# Mutating a nanobody against a Halarchaeum protein

The target is a hypothetical protein from Halarchaeum acidiphilum, or possibly one domain of it.

Target sequence: MLNMVSGVGALTTTELDAHPTPDVVHPGNGTIAVAAVDAAGHAVPDVTVVLSADTAGLAGGKPVVGRTNETGVATLRATPTLSATADQGTLTITVKPPSGQYADRRANADVLVVR

Starting nanobody: QVQLVESGGGLVQAGGSLRLSCAASRSIKDNYNIGWYRQAPGKQRELVADILPGDITLYADSVKGRFTIARDNAKNTAYLQMNSLKPEDTAVYYCNAGDFSRGGESLWGQGTQVTVSS

Here is the predicted structure of the unmutated complex.
Amino acid sequence: MLNMVSGVGALTTTELDAHPTPDVVHPGNGTIAVAAVDAAGHAVPDVTVVLSADTAGLAGGKPVVGRTNETGVATLRATPTLSATADQGTLTITVKPPSGQYADRRANADVLVVR
Amino acid sequence: QVQLVESGGGLVQAGGSLRLSCAASRSIKDNYNIGWYRQAPGKQRELVADILPGDITLYADSVKGRFTIARDNAKNTAYLQMNSLKPEDTAVYYCNAGDFSRGGESLWGQGTQVTVSS
Repeated sequence: MLNMVSGVGALTTTELDAHPTPDVVHPGNGTIAVAAVDAAGHAVPDVTVVLSADTAGLAGGKPVVGRTNETGVATLRATPTLSATADQGTLTITVKPPSGQYADRRANADVLVVR
Repeated sequence: QVQLVESGGGLVQAGGSLRLSCAASRSIKDNYNIGWYRQAPGKQRELVADILPGDITLYADSVKGRFTIARDNAKNTAYLQMNSLKPEDTAVYYCNAGDFSRGGESLWGQGTQVTVSS
């Protein structure tokens, strides 16, 4: 497990990106599709995708979790919220792969919530 | 810095049970996961069970119904109860914890061997 060439020593970690669609939403119940892709742009299946509150919130007070299908897409149903005084806020998407070839990857993307 | 130390591995007959422990050197914050991966010889490391932020639990399909993950925040420790063990569960089991905030860290334990004899 070490640093192989890359090791860790590598400190080379191969990135795993998340691309939400839409990446701007309004408060209220909706669906966000998240594609997980590797550094070459190929879709990655079986990735755990977590949508969490940041400066915007989520109804129910818990993150929303999904997993990418064989085309690399996770579909998340969520109800973003904003405090009464905020015009906008952010939710965070984090991806966590279940397989060892991507085990050390973490990636974040934002979804903007606008009133 | 948080360090993770696993224990509880060993040799057991098929059908038996083991409980793995992962002790964290400091309190694990609410935005961290803590869970277990395993790696059998010649195979890639695979997720076994995980507790995500919000206390959402995940299990690999191969262990659902047999394994249960839990944590004791007062002891900074996560446990993996493994029942109805099969020879296919033989592997080194690694504790993993990581910060789900932007730029967060990912931490691994040293691994503990579980061997299930047929």

The target's site spans strand residues, including V50, S52, V65, T94 and K96, and loop residues, including K62, P63 and R106. Numbering is sequential along each chain and follows no antibody scheme. All structures and binding effects here are computed rather than measured.

## Candidate 1

Problem: The mutations are N33D and L52F. In the starting parent, N33 (CDR1) hydrogen-bonds to target R106, and L52 (CDR2) rests on target V65. Label the predicted change in binding: gain, loss or neutral?

Solution: A large gain, making this the new parent. D33 forms salt bridges with target K96 and R106, while F52 covers target V50 and V65. Charge pairing and broader hydrophobic contact may both contribute.

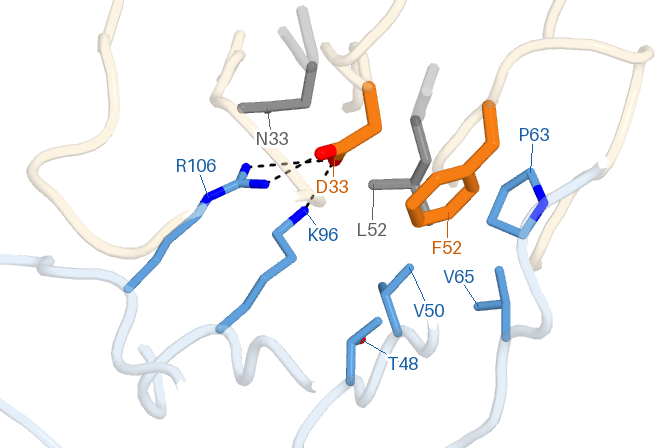
L52F and N33D near target V50, V65, K96 and R106, with old side chains gray, new ones orange and target residues blue. In every panel, a dashed line is a polar contact in that particular model; the text goes by what most predictions agree on, which may be fewer bonds.

## Candidate 2

Problem: The backbone of G98 (CDR3) hydrogen-bonds to target R106. Is G98D predicted to help, hurt or be neutral?

Solution: It hurts, so the parent stays. D98 pairs with target K96 and R106, but binder D33, N96 and G104 lose their bonds to R106. The new acid probably competes for an arginine that is already well served.

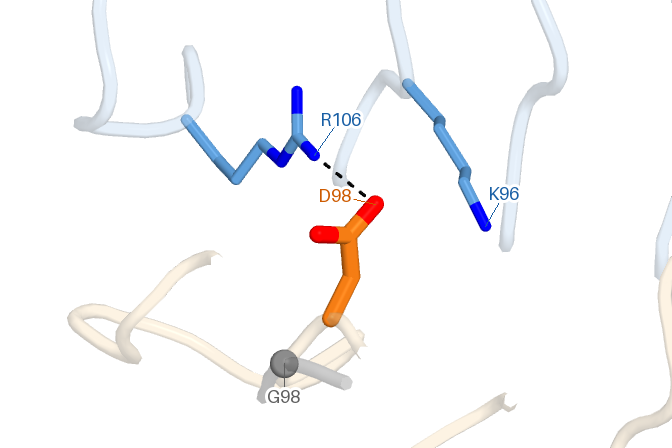
G98D beside target K96 and R106.

## Candidate 3

Problem: G54E in CDR2 joins G98E, F100H and S106E in CDR3. G54 grazes target K62, while G98 and S106 bond to target R106. F100 contacts target V50, S52 and P63, and its backbone bonds to T94. Will the modelled binder engage more strongly?

Solution: No, less strongly, and the parent stays. The pose shifts, with E54 against target K62, H100 against V50, and E106 against Y102. E98 pairs with target K96 and R106, while binder D33 and N96 lose R106, suggesting the same competition as before.

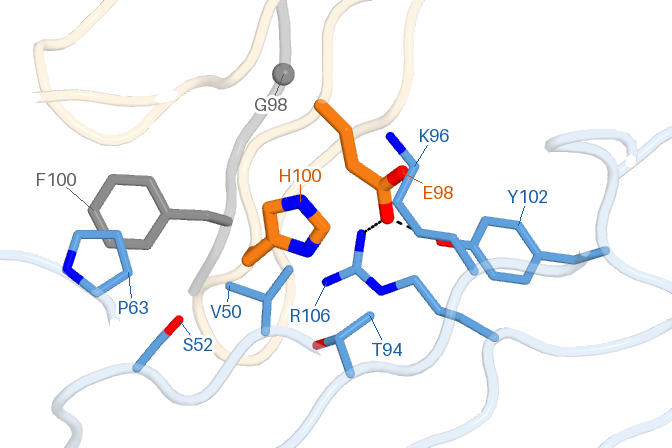
F100H and G98E near target V50, K96, Y102 and R106.

## Candidate 4

Problem: F100R replaces the CDR3 ring lying on target V50, S52 and P63. Which tag fits the prediction: better, worse or tie?

Solution: Far worse, and it is dropped. R100 still touches target V50 and hydrogen-bonds to S52, but loses P63 and the backbone bond to T94. A long, charged side chain probably suits this largely nonpolar patch poorly.

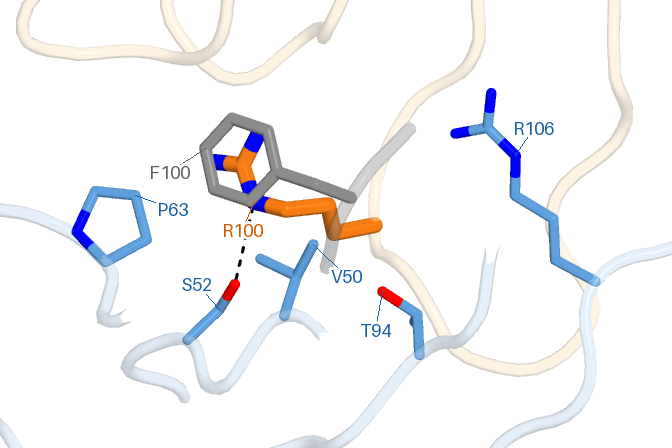
F100R near target V50, S52, P63 and T94.

## Candidate 5

Problem: In CDR2, D50 forms a salt bridge with target K96, and F52 covers target V50 and V65. Is D50W with F52Y a predicted gain, a loss or neutral?

Solution: A large loss, so both are discarded. No reliable pose emerges to explain it. Tryptophan cannot keep the salt bridge, and tyrosine may push a hydroxyl against the valines.

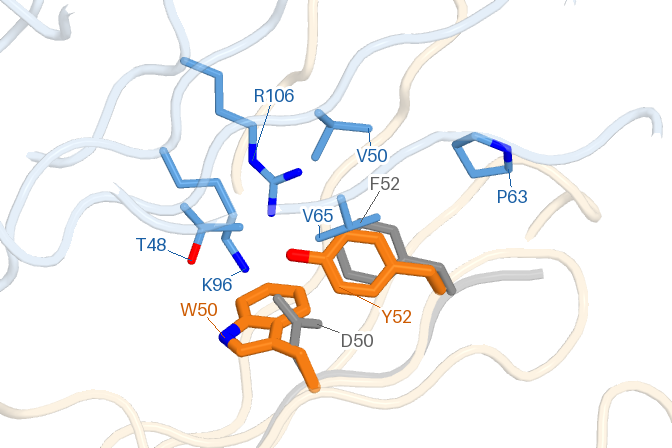
F52Y and D50W laid onto the parent's pose, near target V50, V65 and K96.

## Candidate 6

Problem: CDR3 receives D99W, F100N, G104A and E105Q. D99 skims target T94 and R106, F100 covers the target's V50 patch, G104 shares a backbone bond with target R106, and E105 touches target R105. How does the prediction rate the set: helps, hurts or neutral?

Solution: It hurts, and the parent stays. N100 keeps target V50 and bonds to R106, but W99 and A104 make only glancing contact, and Q105 has no steady partner. Binder N96, G98 and A104 now lack their bonds to target R106, which plausibly loosens the loop.

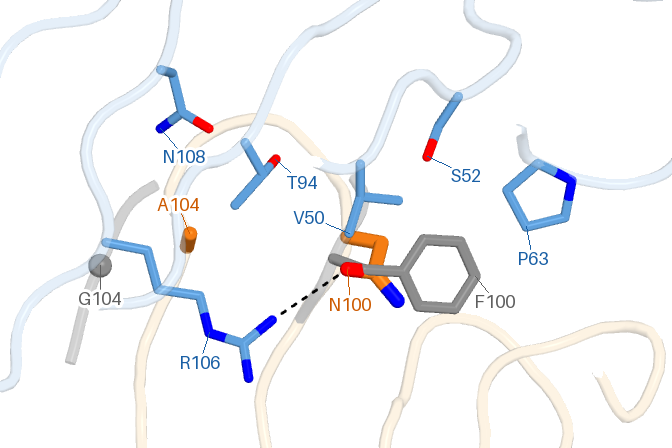
F100N and G104A near target V50, R106 and N108.

## Candidate 7

Problem: G54 (CDR2) hardly reaches target K62. Is G54F expected to let the binder engage more strongly?

Solution: Yes, more strongly, and it becomes the parent. F54 lies against target G61, K62 and P63, probably covering loop surface that glycine leaves open. The binder's framework also gains contacts through Y37, Q44 and R45.

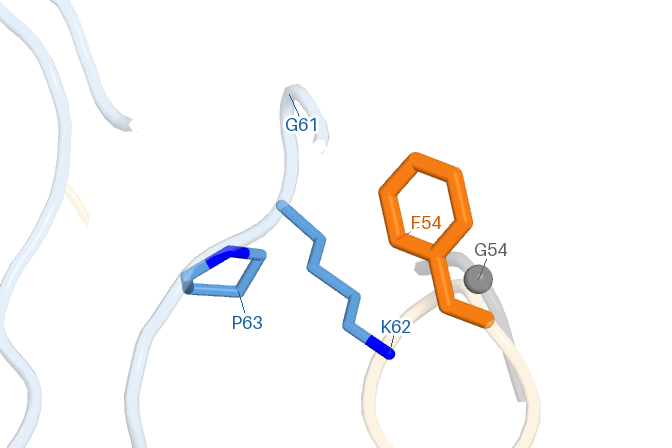
G54F beside target G61, K62 and P63.

## Candidate 8

Problem: I56V in CDR2 accompanies F100I, S101H and S106Q in CDR3. I56 touches target P63 and V65, F100 covers the target's V50 patch, S101 brushes target S52, and S106 bonds to target R106. Is the predicted tag better, worse or tie?

Solution: Better, and all four enter the parent. V56 adds target K62, and I100 keeps target V50, P63 and the T94 bond. H101 hydrogen-bonds to target S52, A53 and N108, and Q106 to target P97, D104 and R106. The longer polar side chains may explain the gain, though no mutation is tested alone.

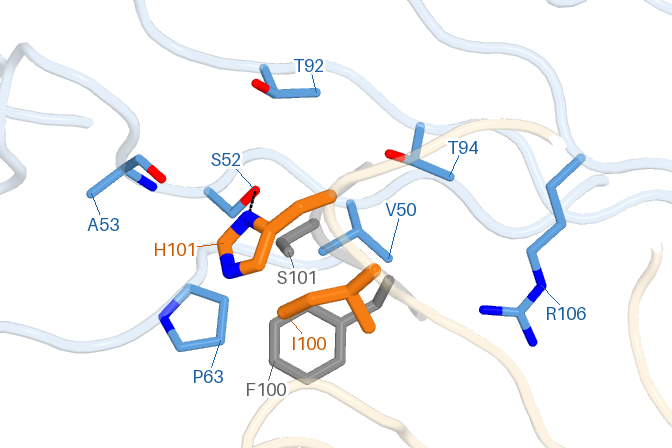
F100I and S101H near target V50, S52, A53 and P63.

## Candidate 9

Problem: F52 (CDR2) sits on target V50 and V65, and the backbone of D99 (CDR3) now bonds to target R106. Label F52R with D99T for predicted binding: gain, loss or neutral?

Solution: A large loss, leaving the parent in place. The complex has no dependable pose. Placing a charge on two valines is the likelier cause, although D99T may contribute.

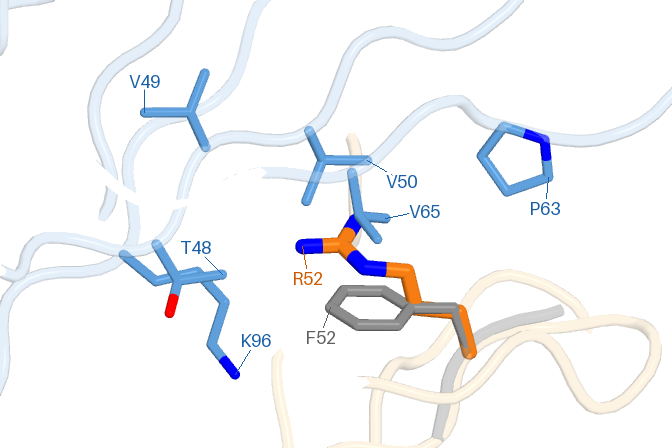
F52R laid onto the parent's pose, near target V50, V65 and K96.

## Candidate 10

Problem: D33N in CDR1 comes with D50E, F52L and L58F in CDR2. D33 pairs with target K96 and R106, and D50 with K96. F52 covers the target valines, and L58 touches target T48, V65 and R67. Is the set computed to help, hurt or be neutral?

Solution: It hurts greatly and is dropped, with the pose left uncertain. Undoing both mutations of candidate 1 probably matters, so D50E and L58F cannot be judged separately.

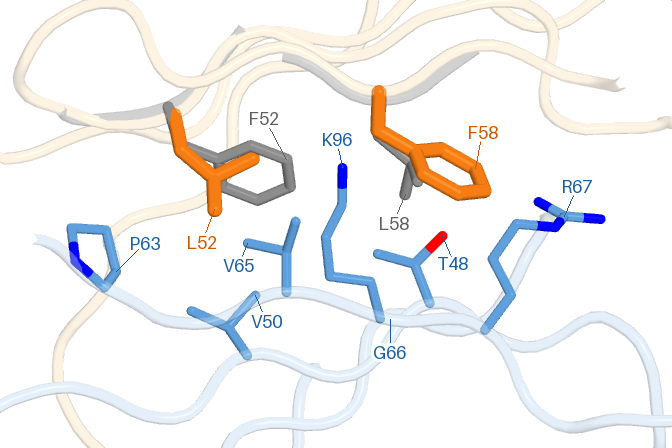
L58F and F52L laid onto the parent's pose, near target T48, V50, V65 and R67.

## Candidate 11

Problem: CDR3 takes A97G, G98R, I100V and G103R. A97 and G103 lightly touch target R106, G98 bonds to it, and I100 rests on target V50 and P63. Will predicted binding be stronger?

Solution: No, far weaker, so the parent stays. There is no trustworthy pose to inspect, but two added arginines could be repelled by target K96 and R106.

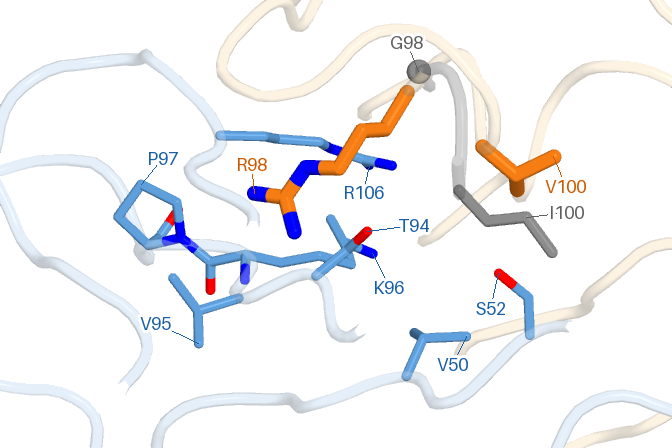
I100V and G98R laid onto the parent's pose, near target V50, K96 and R106.

## Candidate 12

Problem: F54 (CDR2) lies on target K62 and P63, and D99 (CDR3) bonds through its backbone to target R106. Which predicted tag fits F54E with D99P: better, worse or tie?

Solution: Far worse, and neither is kept. E54 and P99 retain those partners, but binder H101 loses its packing against target S52 and its bond to N108. Proline may distort CDR3, or glutamate may cover the target loop less well than a ring.

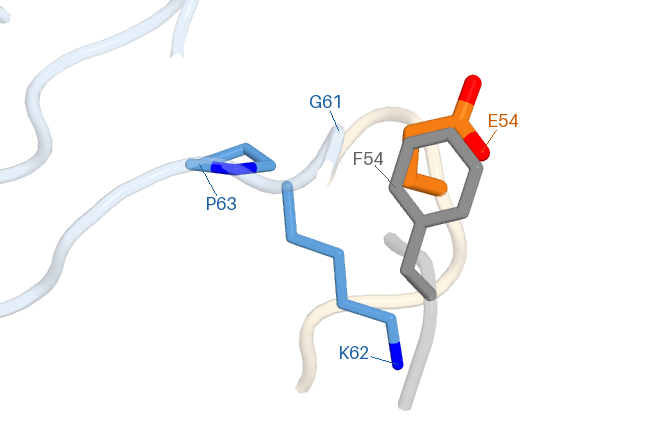
F54E beside target G61, K62 and P63.

## Candidate 13

Problem: D33 (CDR1) forms salt bridges with target K96 and R106. Is D33E a gain, a loss or neutral for modelled binding?

Solution: A large loss, so D33 stays. E33 keeps both bridges, while binder Y37 and Q106 trade contacts at target P98 and P97 for others. The extra methylene may strain the arrangement, but the contacts do not explain so large a drop.

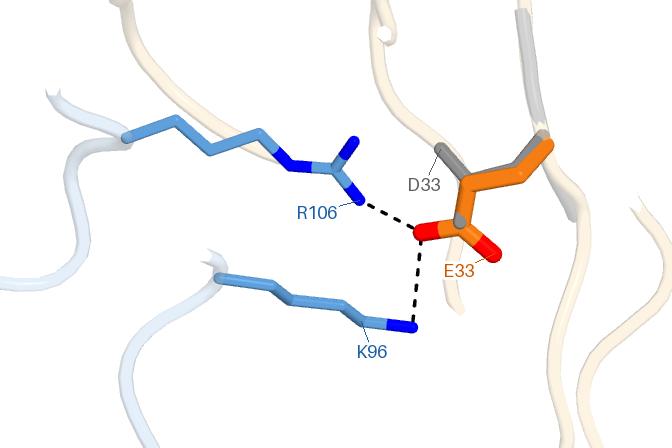
D33E beside target K96 and R106.

## Candidate 14

Problem: F54H changes the CDR2 ring resting on target K62 and P63. Rate its predicted effect: helps, hurts or neutral?

Solution: About neutral, and the parent keeps F54. H54 retains target K62 and exchanges P63 for a hydrogen bond to the G61 backbone. That bond may offset the lost packing.

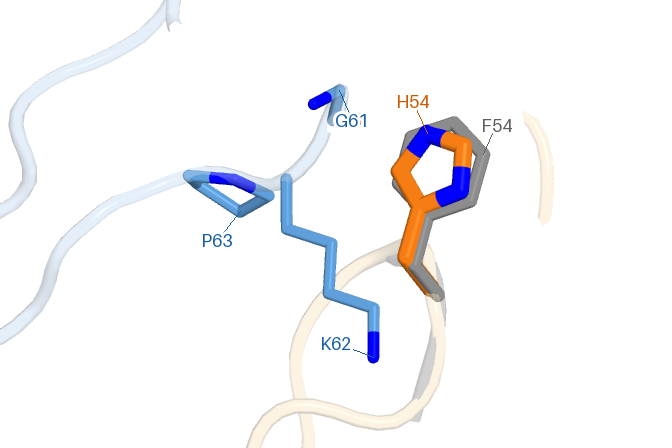
F54H beside target G61, K62 and P63.

## Candidate 15

Problem: I100 (CDR3) contacts target V50 and P63, with a backbone bond to T94. Will I100N make the modelled binder engage more strongly?

Solution: No, less strongly, so I100 stays. N100 keeps target V50 and T94 but loses P63, and binder H101 loses its hydrogen bond to target S52. A small polar amide probably fills this patch less well.

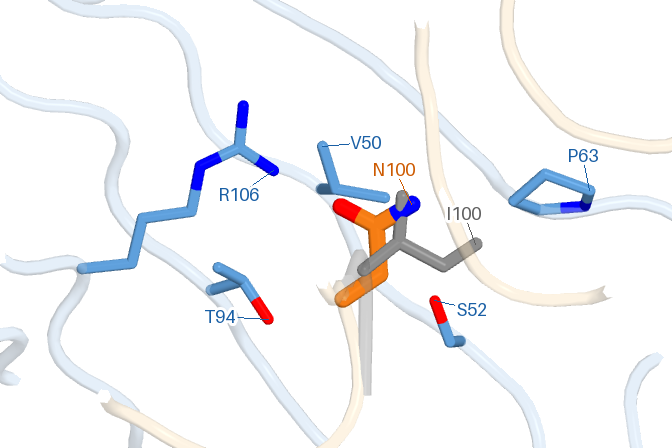
I100N near target V50, S52, P63 and T94.

## Candidate 16

Problem: D33L in CDR1 joins G98S, R102K and G103D in CDR3. D33 pairs with target K96 and R106, G98 bonds to R106, and binder R102 and G103 skim target R106 and N108. Is the prediction better, worse or a tie?

Solution: Far worse, and the parent stands. No convincing pose is found. Leucine cannot make the salt bridges of D33, a likely cost, though the other mutations may add to it.

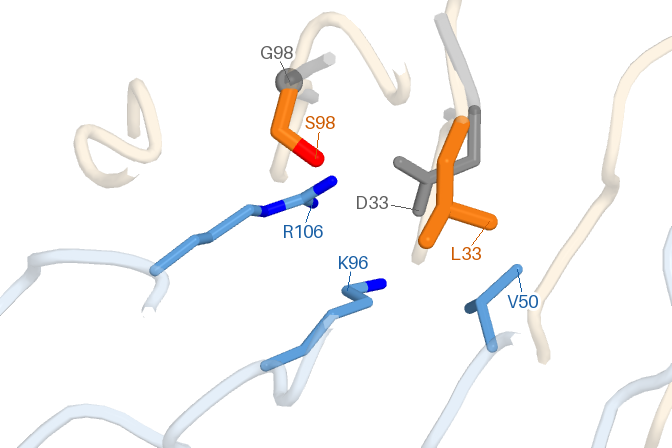
D33L and G98S laid onto the parent's pose, near target V50, K96 and R106.

## What the target wants

The best design is candidate 8, predicted to bind far better than the start. It carries N33D, L52F, G54F, I56V, F100I, S101H and S106Q.

Final sequence: QVQLVESGGGLVQAGGSLRLSCAASRSIKDNYDIGWYRQAPGKQRELVADIFPFDVTLYADSVKGRFTIARDNAKNTAYLQMNSLKPEDTAVYYCNAGDIHRGGEQLWGQGTQVTVSS

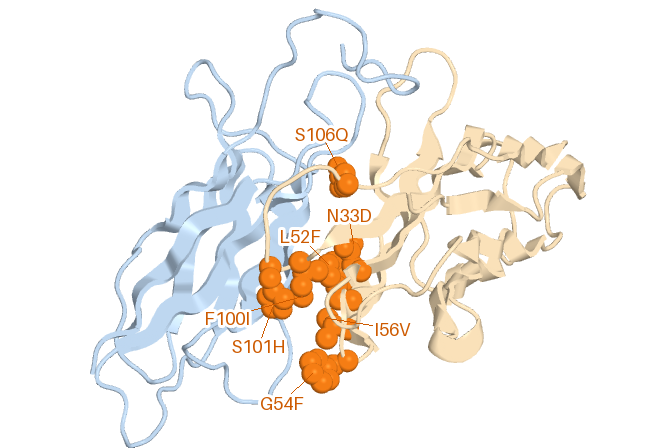
The final complex, with the target pale blue, the binder pale orange and side chains that differ from the start as orange spheres.

The predictions favor aspartate at binder 33 facing target K96 and R106, supported by binder D50 on K96 and by CDR3 backbone bonds to R106. Over target V50, P63 and V65, they favor phenylalanine at binder 52 and isoleucine or phenylalanine at 100. Phenylalanine or histidine at binder 54 suits the target's K62 loop. Binder H101 and Q106 add hydrogen bonds, though the evidence for them comes from a combined change.

The predictions disfavor lengthening binder D33 to glutamate, adding an acid at 98, and placing arginine or asparagine at 100. Every candidate that replaces binder D50, F52 or G98 also fares worse, mostly alongside other mutations. An extra salt bridge appears to be worth little here when it displaces existing bonds to target R106.